# Nanobody variants against a bacterial PemK-like protein

A helical proline, with an isoleucine and a leucine nearby, marks the site where this nanobody meets its target, a bacterial PemK-like protein. Charged side chains border this small nonpolar patch.

Target sequence: MERITRGDIWIVEPLGHPKPRPALIISINPVNDLCPNVLLIPITSKPGPLRVLLPDQPAITGLKVLSYAKCESLGPVHKSRLKKKTGHLPITDLQQIEAGIKRVLGL

Starting nanobody (VHH): QLQLVESGGGLVQAGGSMRLSCAASGTSSNLMMGWHRQAPGKQRELVARIFGGLTLYDDSVKGRFTISRDNTKNTVYLQMNSLKVEDTAVYYCAAEDVKTRNGYYWGQGTQVTVSS

All structures and binding outcomes here are computational estimates, and none has been measured. Residues are numbered sequentially along each chain, without an antibody numbering scheme. Each round makes one or two swaps in the template, meaning the best design so far.

## The nonpolar patch and the CDR3 loop

Round 1 makes the swap Phe51→Trp in the binder's CDR2, where phenylalanine rests against target Ile28 and Pro30. Predicted affinity is about the same, and the template keeps Phe51. Tryptophan touches the same pair, so its larger ring seems to find nothing more to cover.

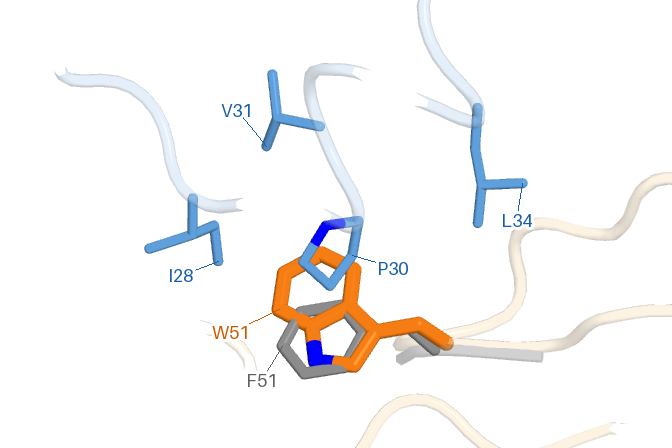
Phe51→Trp near target Ile28, Pro30 and Leu34, with the old side chain gray, the new one orange and target residues blue. Dashes in these pictures mark polar contacts in a single prediction; a bond that most other predictions lack is treated as absent in the text.

Round 2 tries Asp97→Glu in CDR3, at a residue that only grazes target Asn29. Predicted affinity rises, and Glu97 joins the template. Glutamate is just as marginal a contact, although binder Met32 now reaches target Leu34. The effect may be indirect, as the contacts at position 97 do not explain it.

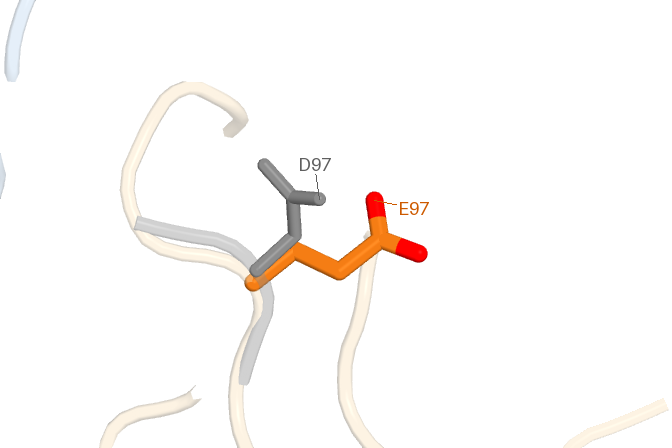
Asp97→Glu, with no target residue close enough to be drawn.

In round 3 the swap is Arg101→Ile. This CDR3 arginine lies against target Thr5 and His88 and forms a salt bridge with Asp8, close to the like charge of Lys85. The change is predicted to weaken binding and is dropped. Isoleucine keeps only a faint contact with Thr5, probably because it lacks both the reach and the charge of arginine.

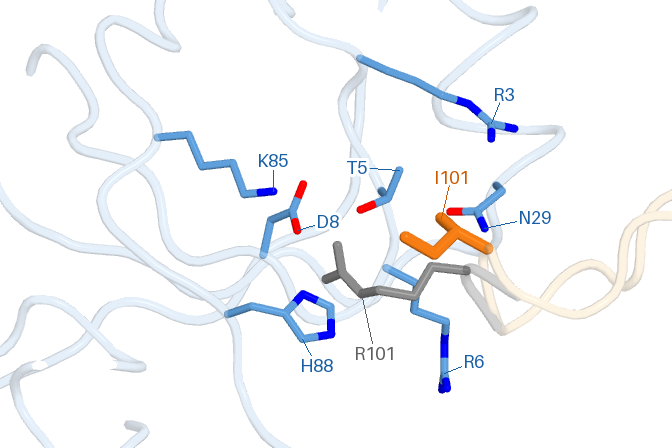
Arg101→Ile among target Thr5, Asp8, Lys85 and His88.

Round 4 pairs Met32→Lys in CDR1 with Arg101→Tyr. The methionine touches target Pro30, Asp33 and Leu34, while the arginine bridges to Asp8. The calculation strongly disfavors the pair, and the template stands. The variant cannot be placed reliably on the target. A charge against the nonpolar patch and a lost salt bridge are both plausible costs, but their shares cannot be separated.

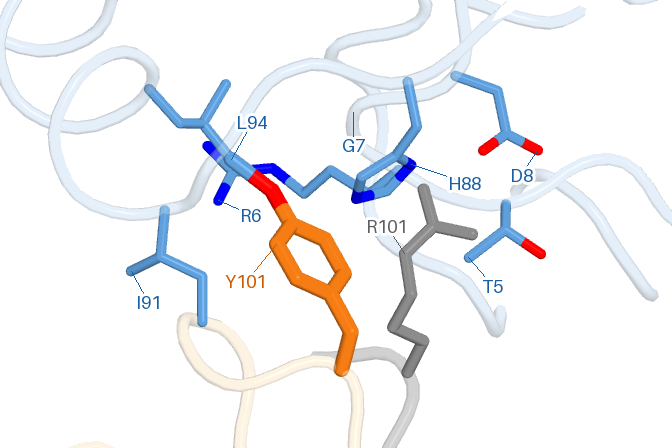
Arg101→Tyr with target Thr5, Arg6, Asp8 and His88.

Round 5 applies Phe51→Tyr to the binder ring that covers target Ile28 and Pro30. The predicted effect is neutral, so phenylalanine stays. Tyrosine keeps both contacts, which suggests that the ring does the work and the added hydroxyl matters little.

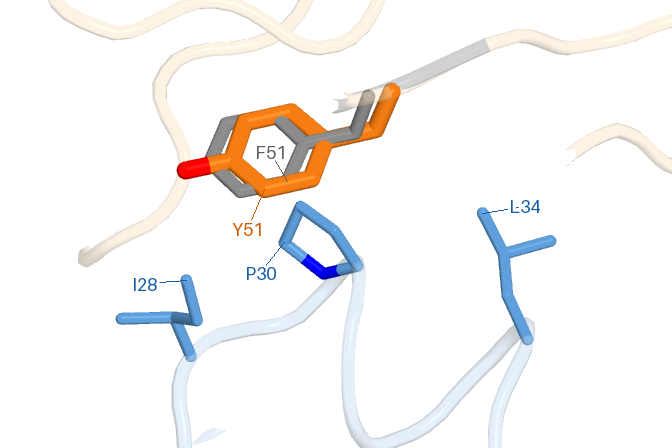
Phe51→Tyr beside target Ile28, Pro30 and Leu34.

Round 6 makes Val98→Ile in CDR3. Valine also sits against target Ile28 and Pro30, and its backbone hydrogen-bonds to the backbone of Asn29. The swap is expected to enhance affinity and is carried forward. Isoleucine has the same partners and the same hydrogen bond. Its extra carbon may fill the nonpolar space more snugly while preserving the branched shape of valine.

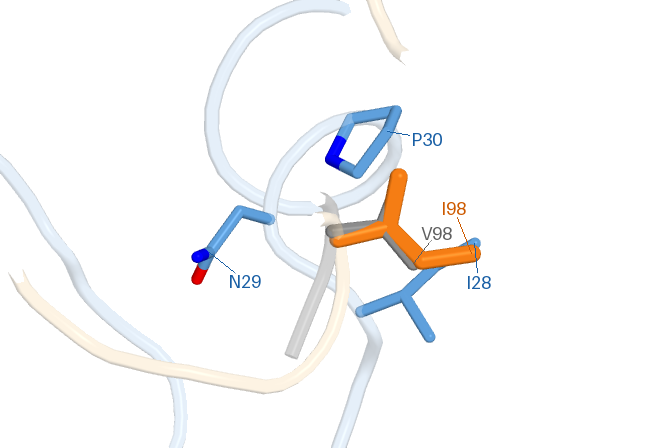
Val98→Ile beside target Ile28, Asn29 and Pro30.

Round 7 combines Ile98→Trp with Thr100→His. Both CDR3 residues make backbone hydrogen bonds with target Asn29, and the isoleucine also covers Ile28 and Pro30. Predicted affinity falls sharply, and neither swap is kept. No dependable bound arrangement emerges. Tryptophan may be too bulky where the two backbones meet, though the histidine could also be responsible.

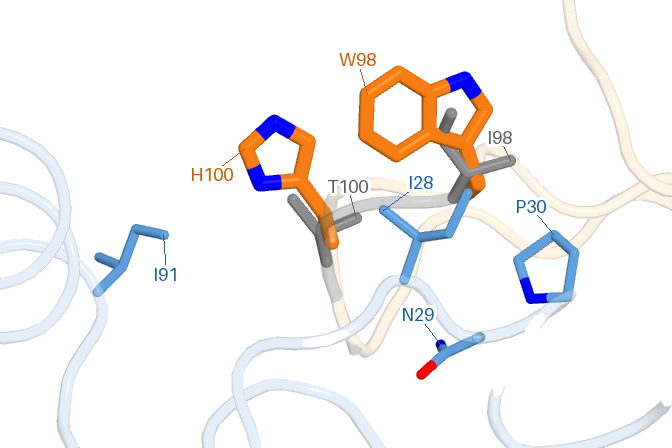
Ile98→Trp and Thr100→His with target Ile28, Asn29, Pro30 and Ile91.

With Phe51→Gly, round 8 returns to the CDR2 ring on target Ile28 and Pro30. The predicted effect is strongly negative, leaving the template as it is. The binder's position on the target becomes uncertain. Since tryptophan and tyrosine both serve here, the likely cause is the loss of a large packing surface, perhaps along with a looser loop.

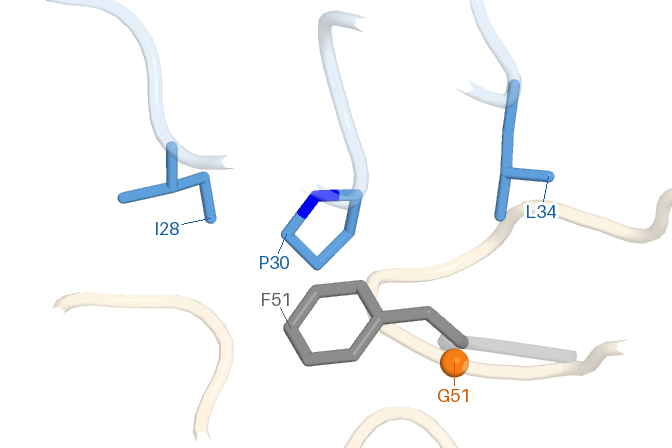
Phe51→Gly laid onto the earlier design's pose, with target Ile28, Pro30 and Leu34.

Round 9 tests Ile98→Thr, at the CDR3 side chain that shares target Ile28 and Pro30 with that ring. The swap is expected to reduce affinity and is set aside. Threonine retains the backbone bond and Pro30 but gives up Ile28, and binder Tyr104 loses a hydrogen bond to target Arg3. A smaller, polar side chain appears to suit this patch less well.

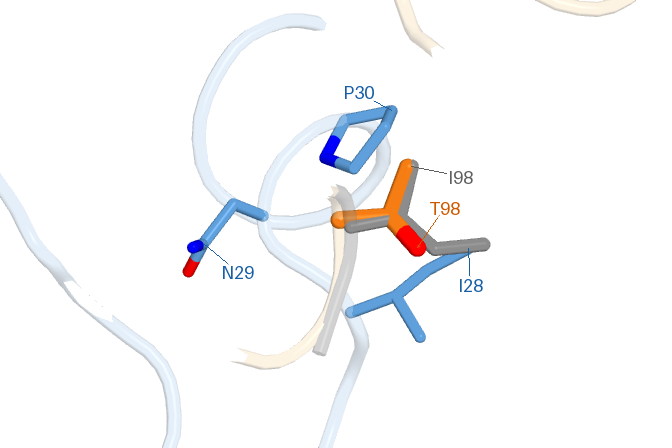
Ile98→Thr beside target Ile28, Asn29 and Pro30.

## The charged border

Round 10 makes Arg101→Thr, replacing the binder residue that touches target Thr5 and His88 and pairs with Asp8. Predicted affinity falls, so arginine remains. Threonine touches only Thr5, and the bond from binder Tyr104 to target Arg3 is again absent. As with isoleucine, a short neutral side chain seems unable to span this part of the site.

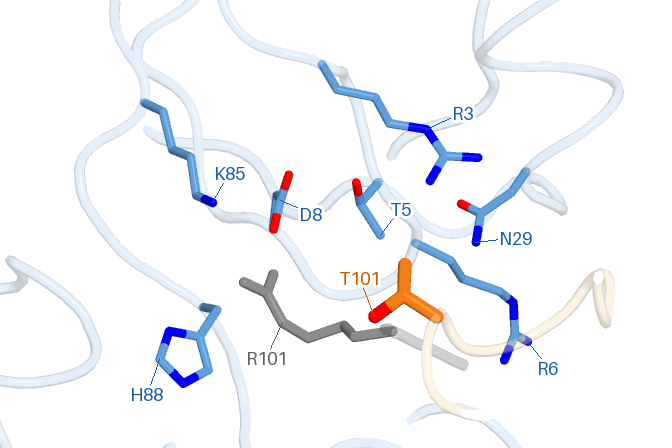
Arg101→Thr among target Thr5, Asp8, Lys85 and His88.

Round 11 brings together Arg49→Lys in CDR2 and Tyr104→Glu in CDR3. The arginine forms a salt bridge with target Asp33 near the like charge of target Arg3, to which the tyrosine hydrogen-bonds. Predicted binding holds level, and the template is unchanged. Lysine preserves the salt bridge, while glutamate only brushes Arg3. Either positive residue may serve at position 49, and the tyrosine's bond looks dispensable, unless the two swaps offset each other.

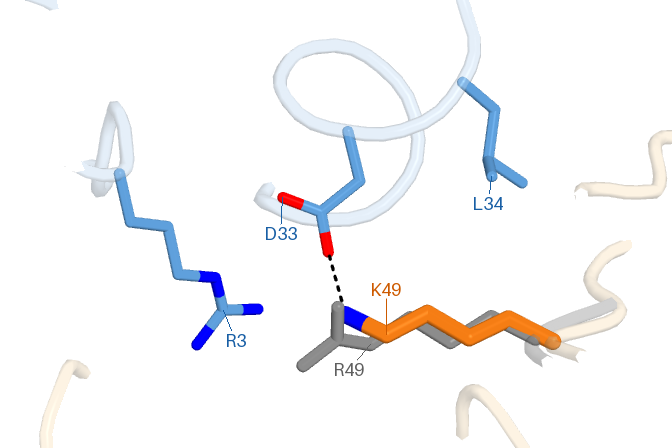
Arg49→Lys with target Arg3, Asp33 and Leu34.

In round 12, Arg49→Gly and Arg101→Lys replace the binder's salt-bridge partners for target Asp33 and Asp8, respectively. Together they are predicted to weaken binding greatly, and both are discarded. The modelled complex is too uncertain to read contacts from. Glycine cannot pair with Asp33, and lysine is shorter than arginine, but neither swap is tested alone.

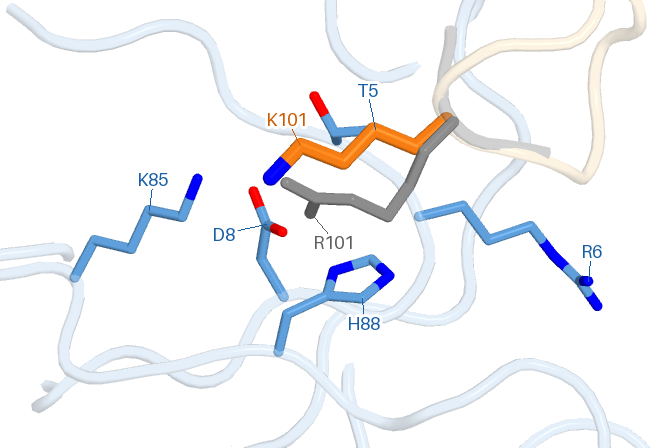
Arg101→Lys among target Thr5, Asp8, Lys85 and His88.

Round 13 introduces Glu96→Trp in CDR3, where glutamate forms a salt bridge with target Arg3 and lies near the like charge of Asp33. This swap is heavily disfavored by the calculation, and Glu96 stays. No trustworthy placement of the binder results. Losing the charge pair, forcing a large ring into a polar cluster, or both could account for this.

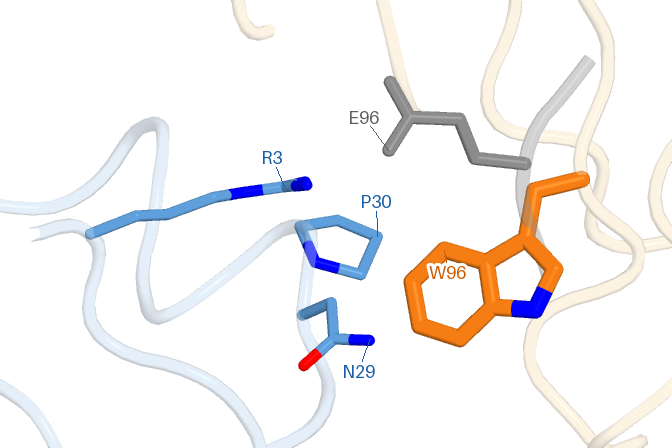
Glu96→Trp laid onto the earlier design's pose, with target Arg3, Asn29 and Pro30.

## Across the site, from target Leu34 to Arg6

Round 14 couples Leu56→Trp in CDR2 with Glu97→Gln in CDR3. The leucine leans on target Leu34, and the glutamate lightly touches Asn29. Predicted affinity hardly moves, and neither swap is adopted. Each new residue keeps its predecessor's contact. Position 56 apparently has room for bulk, and a charge at position 97 may be unnecessary, although opposing effects could be hidden.

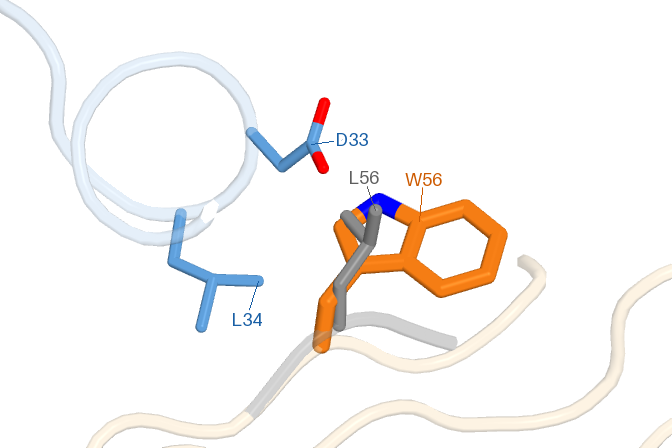
Leu56→Trp beside target Asp33 and Leu34.

Round 15 repeats Phe51→Trp over target Ile28 and Pro30, now in a template carrying Glu97 and Ile98. The calculation again shows no real preference, and Phe51 is retained. Tryptophan meets the same two residues, supporting the idea that these aromatic rings are interchangeable here.

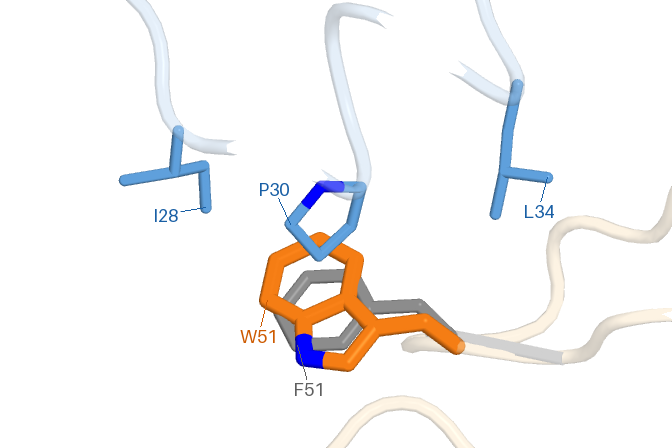
Phe51→Trp beside target Ile28, Pro30 and Leu34.

Round 16 tries Arg101→Trp at the binder's contact with target Thr5, Asp8 and His88. Predicted affinity falls steeply, and the swap is rejected. Tryptophan still lies against Thr5 and His88 and even hydrogen-bonds to the histidine, but the salt bridge is gone. Taken with isoleucine and threonine, this suggests that packing cannot replace a long, flexible, positive side chain.

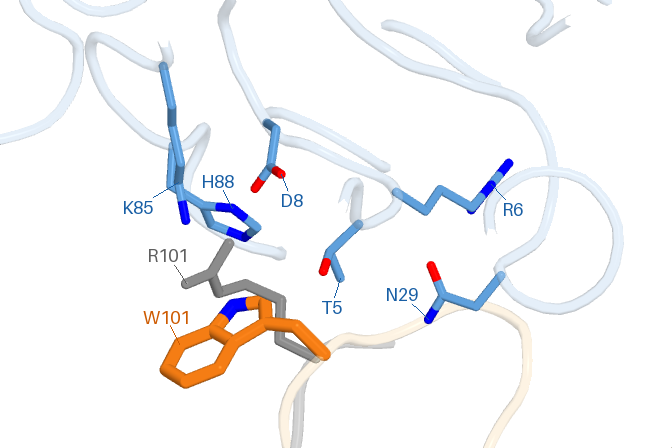
Arg101→Trp among target Thr5, Asp8, Lys85 and His88.

In round 17 the swap is Lys99→Asp, at a CDR3 lysine that lies along target Arg6. It is expected to reduce affinity greatly, so the template keeps lysine. Aspartate makes no lasting target contact. Elsewhere, binder Glu96 gains a hydrogen bond to target Asn29, and binder Tyr104 loses its bond to Arg3. Although an acid might seem a natural partner for arginine, the packing of lysine's long chain probably counts for more here.

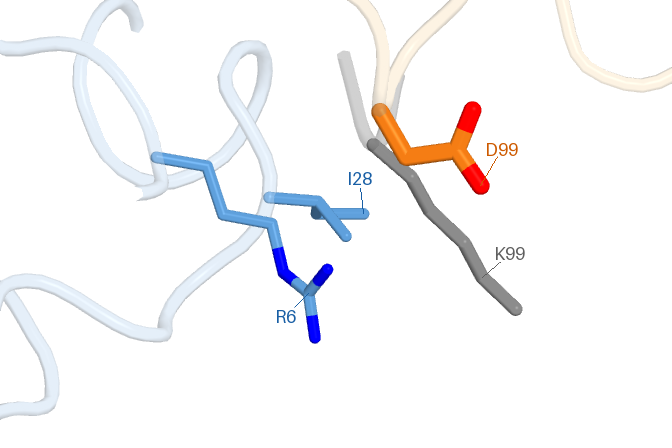
Lys99→Asp with target Arg6 and Ile28.

Round 18 combines Met32→Phe in CDR1 with Leu56→Gly in CDR2. The methionine touches target Pro30 and Leu34, and the leucine also meets Leu34. The pair is predicted to strengthen binding and becomes the template. Phenylalanine spreads across target Asn29, Pro30, Asp33 and Leu34, glycine scarcely reaches Leu34, and binder Leu54 gains a contact with target Cys35. The ring may cover the helix better while glycine lets CDR2 settle, but neither swap can be credited alone.

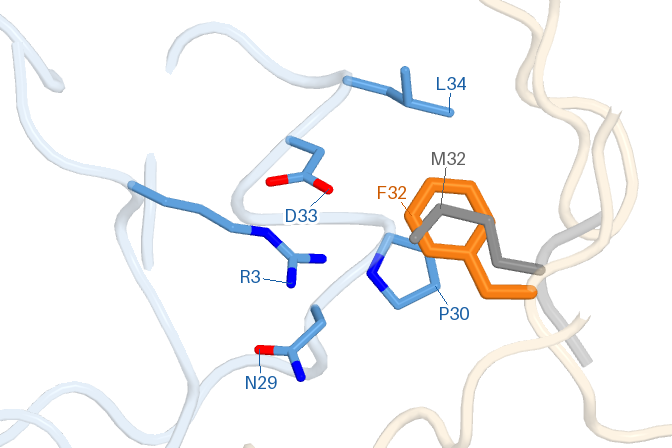
Met32→Phe with target Asn29, Pro30, Asp33 and Leu34.

## The whole interface

The best design overall comes from round 18 and carries Met32→Phe, Leu56→Gly, Asp97→Glu and Val98→Ile. Its predicted binding is far better than that of the starting nanobody, and its modelled interface is moderately confident.

Final sequence: QLQLVESGGGLVQAGGSMRLSCAASGTSSNLFMGWHRQAPGKQRELVARIFGGLTGYDDSVKGRFTISRDNTKNTVYLQMNSLKVEDTAVYYCAAEEIKTRNGYYWGQGTQVTVSS

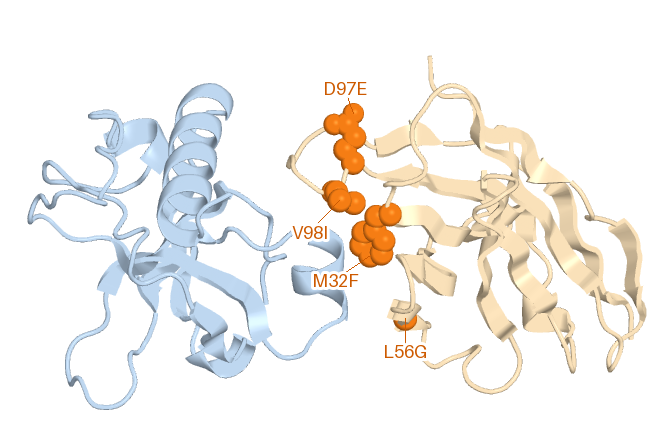
The final complex, with the target pale blue, the binder pale orange and side chains that differ from the start as orange spheres.

The predictions favor a binder that covers target Ile28, Pro30 and Leu34 with well-fitted nonpolar groups. That means an aromatic ring at binder position 51 and isoleucine at 98, with backbone hydrogen bonds linking positions 98 and 100 to target Asn29. Phenylalanine at 32 is favored together with glycine at 56, while binder Leu54 covers target Leu34 and Cys35.

Around the patch, the calculation prefers binder Glu96 facing target Arg3, a positive residue at 49 facing target Asp33, and the long chain of binder Lys99 along target Arg6. Arginine is preferred at 101, although its salt bridge to target Asp8 is absent from the final model, so that pairing may be only part of the reason. Glutamate is favored over aspartate at 97 without a clear structural cause.

The swaps to avoid, on these predictions, are those that strip the ring from binder position 51, make 98 small and polar, put a bulky neutral ring at 96, place a short acid at 99, or exchange Arg101 for a neutral residue, whether small or large.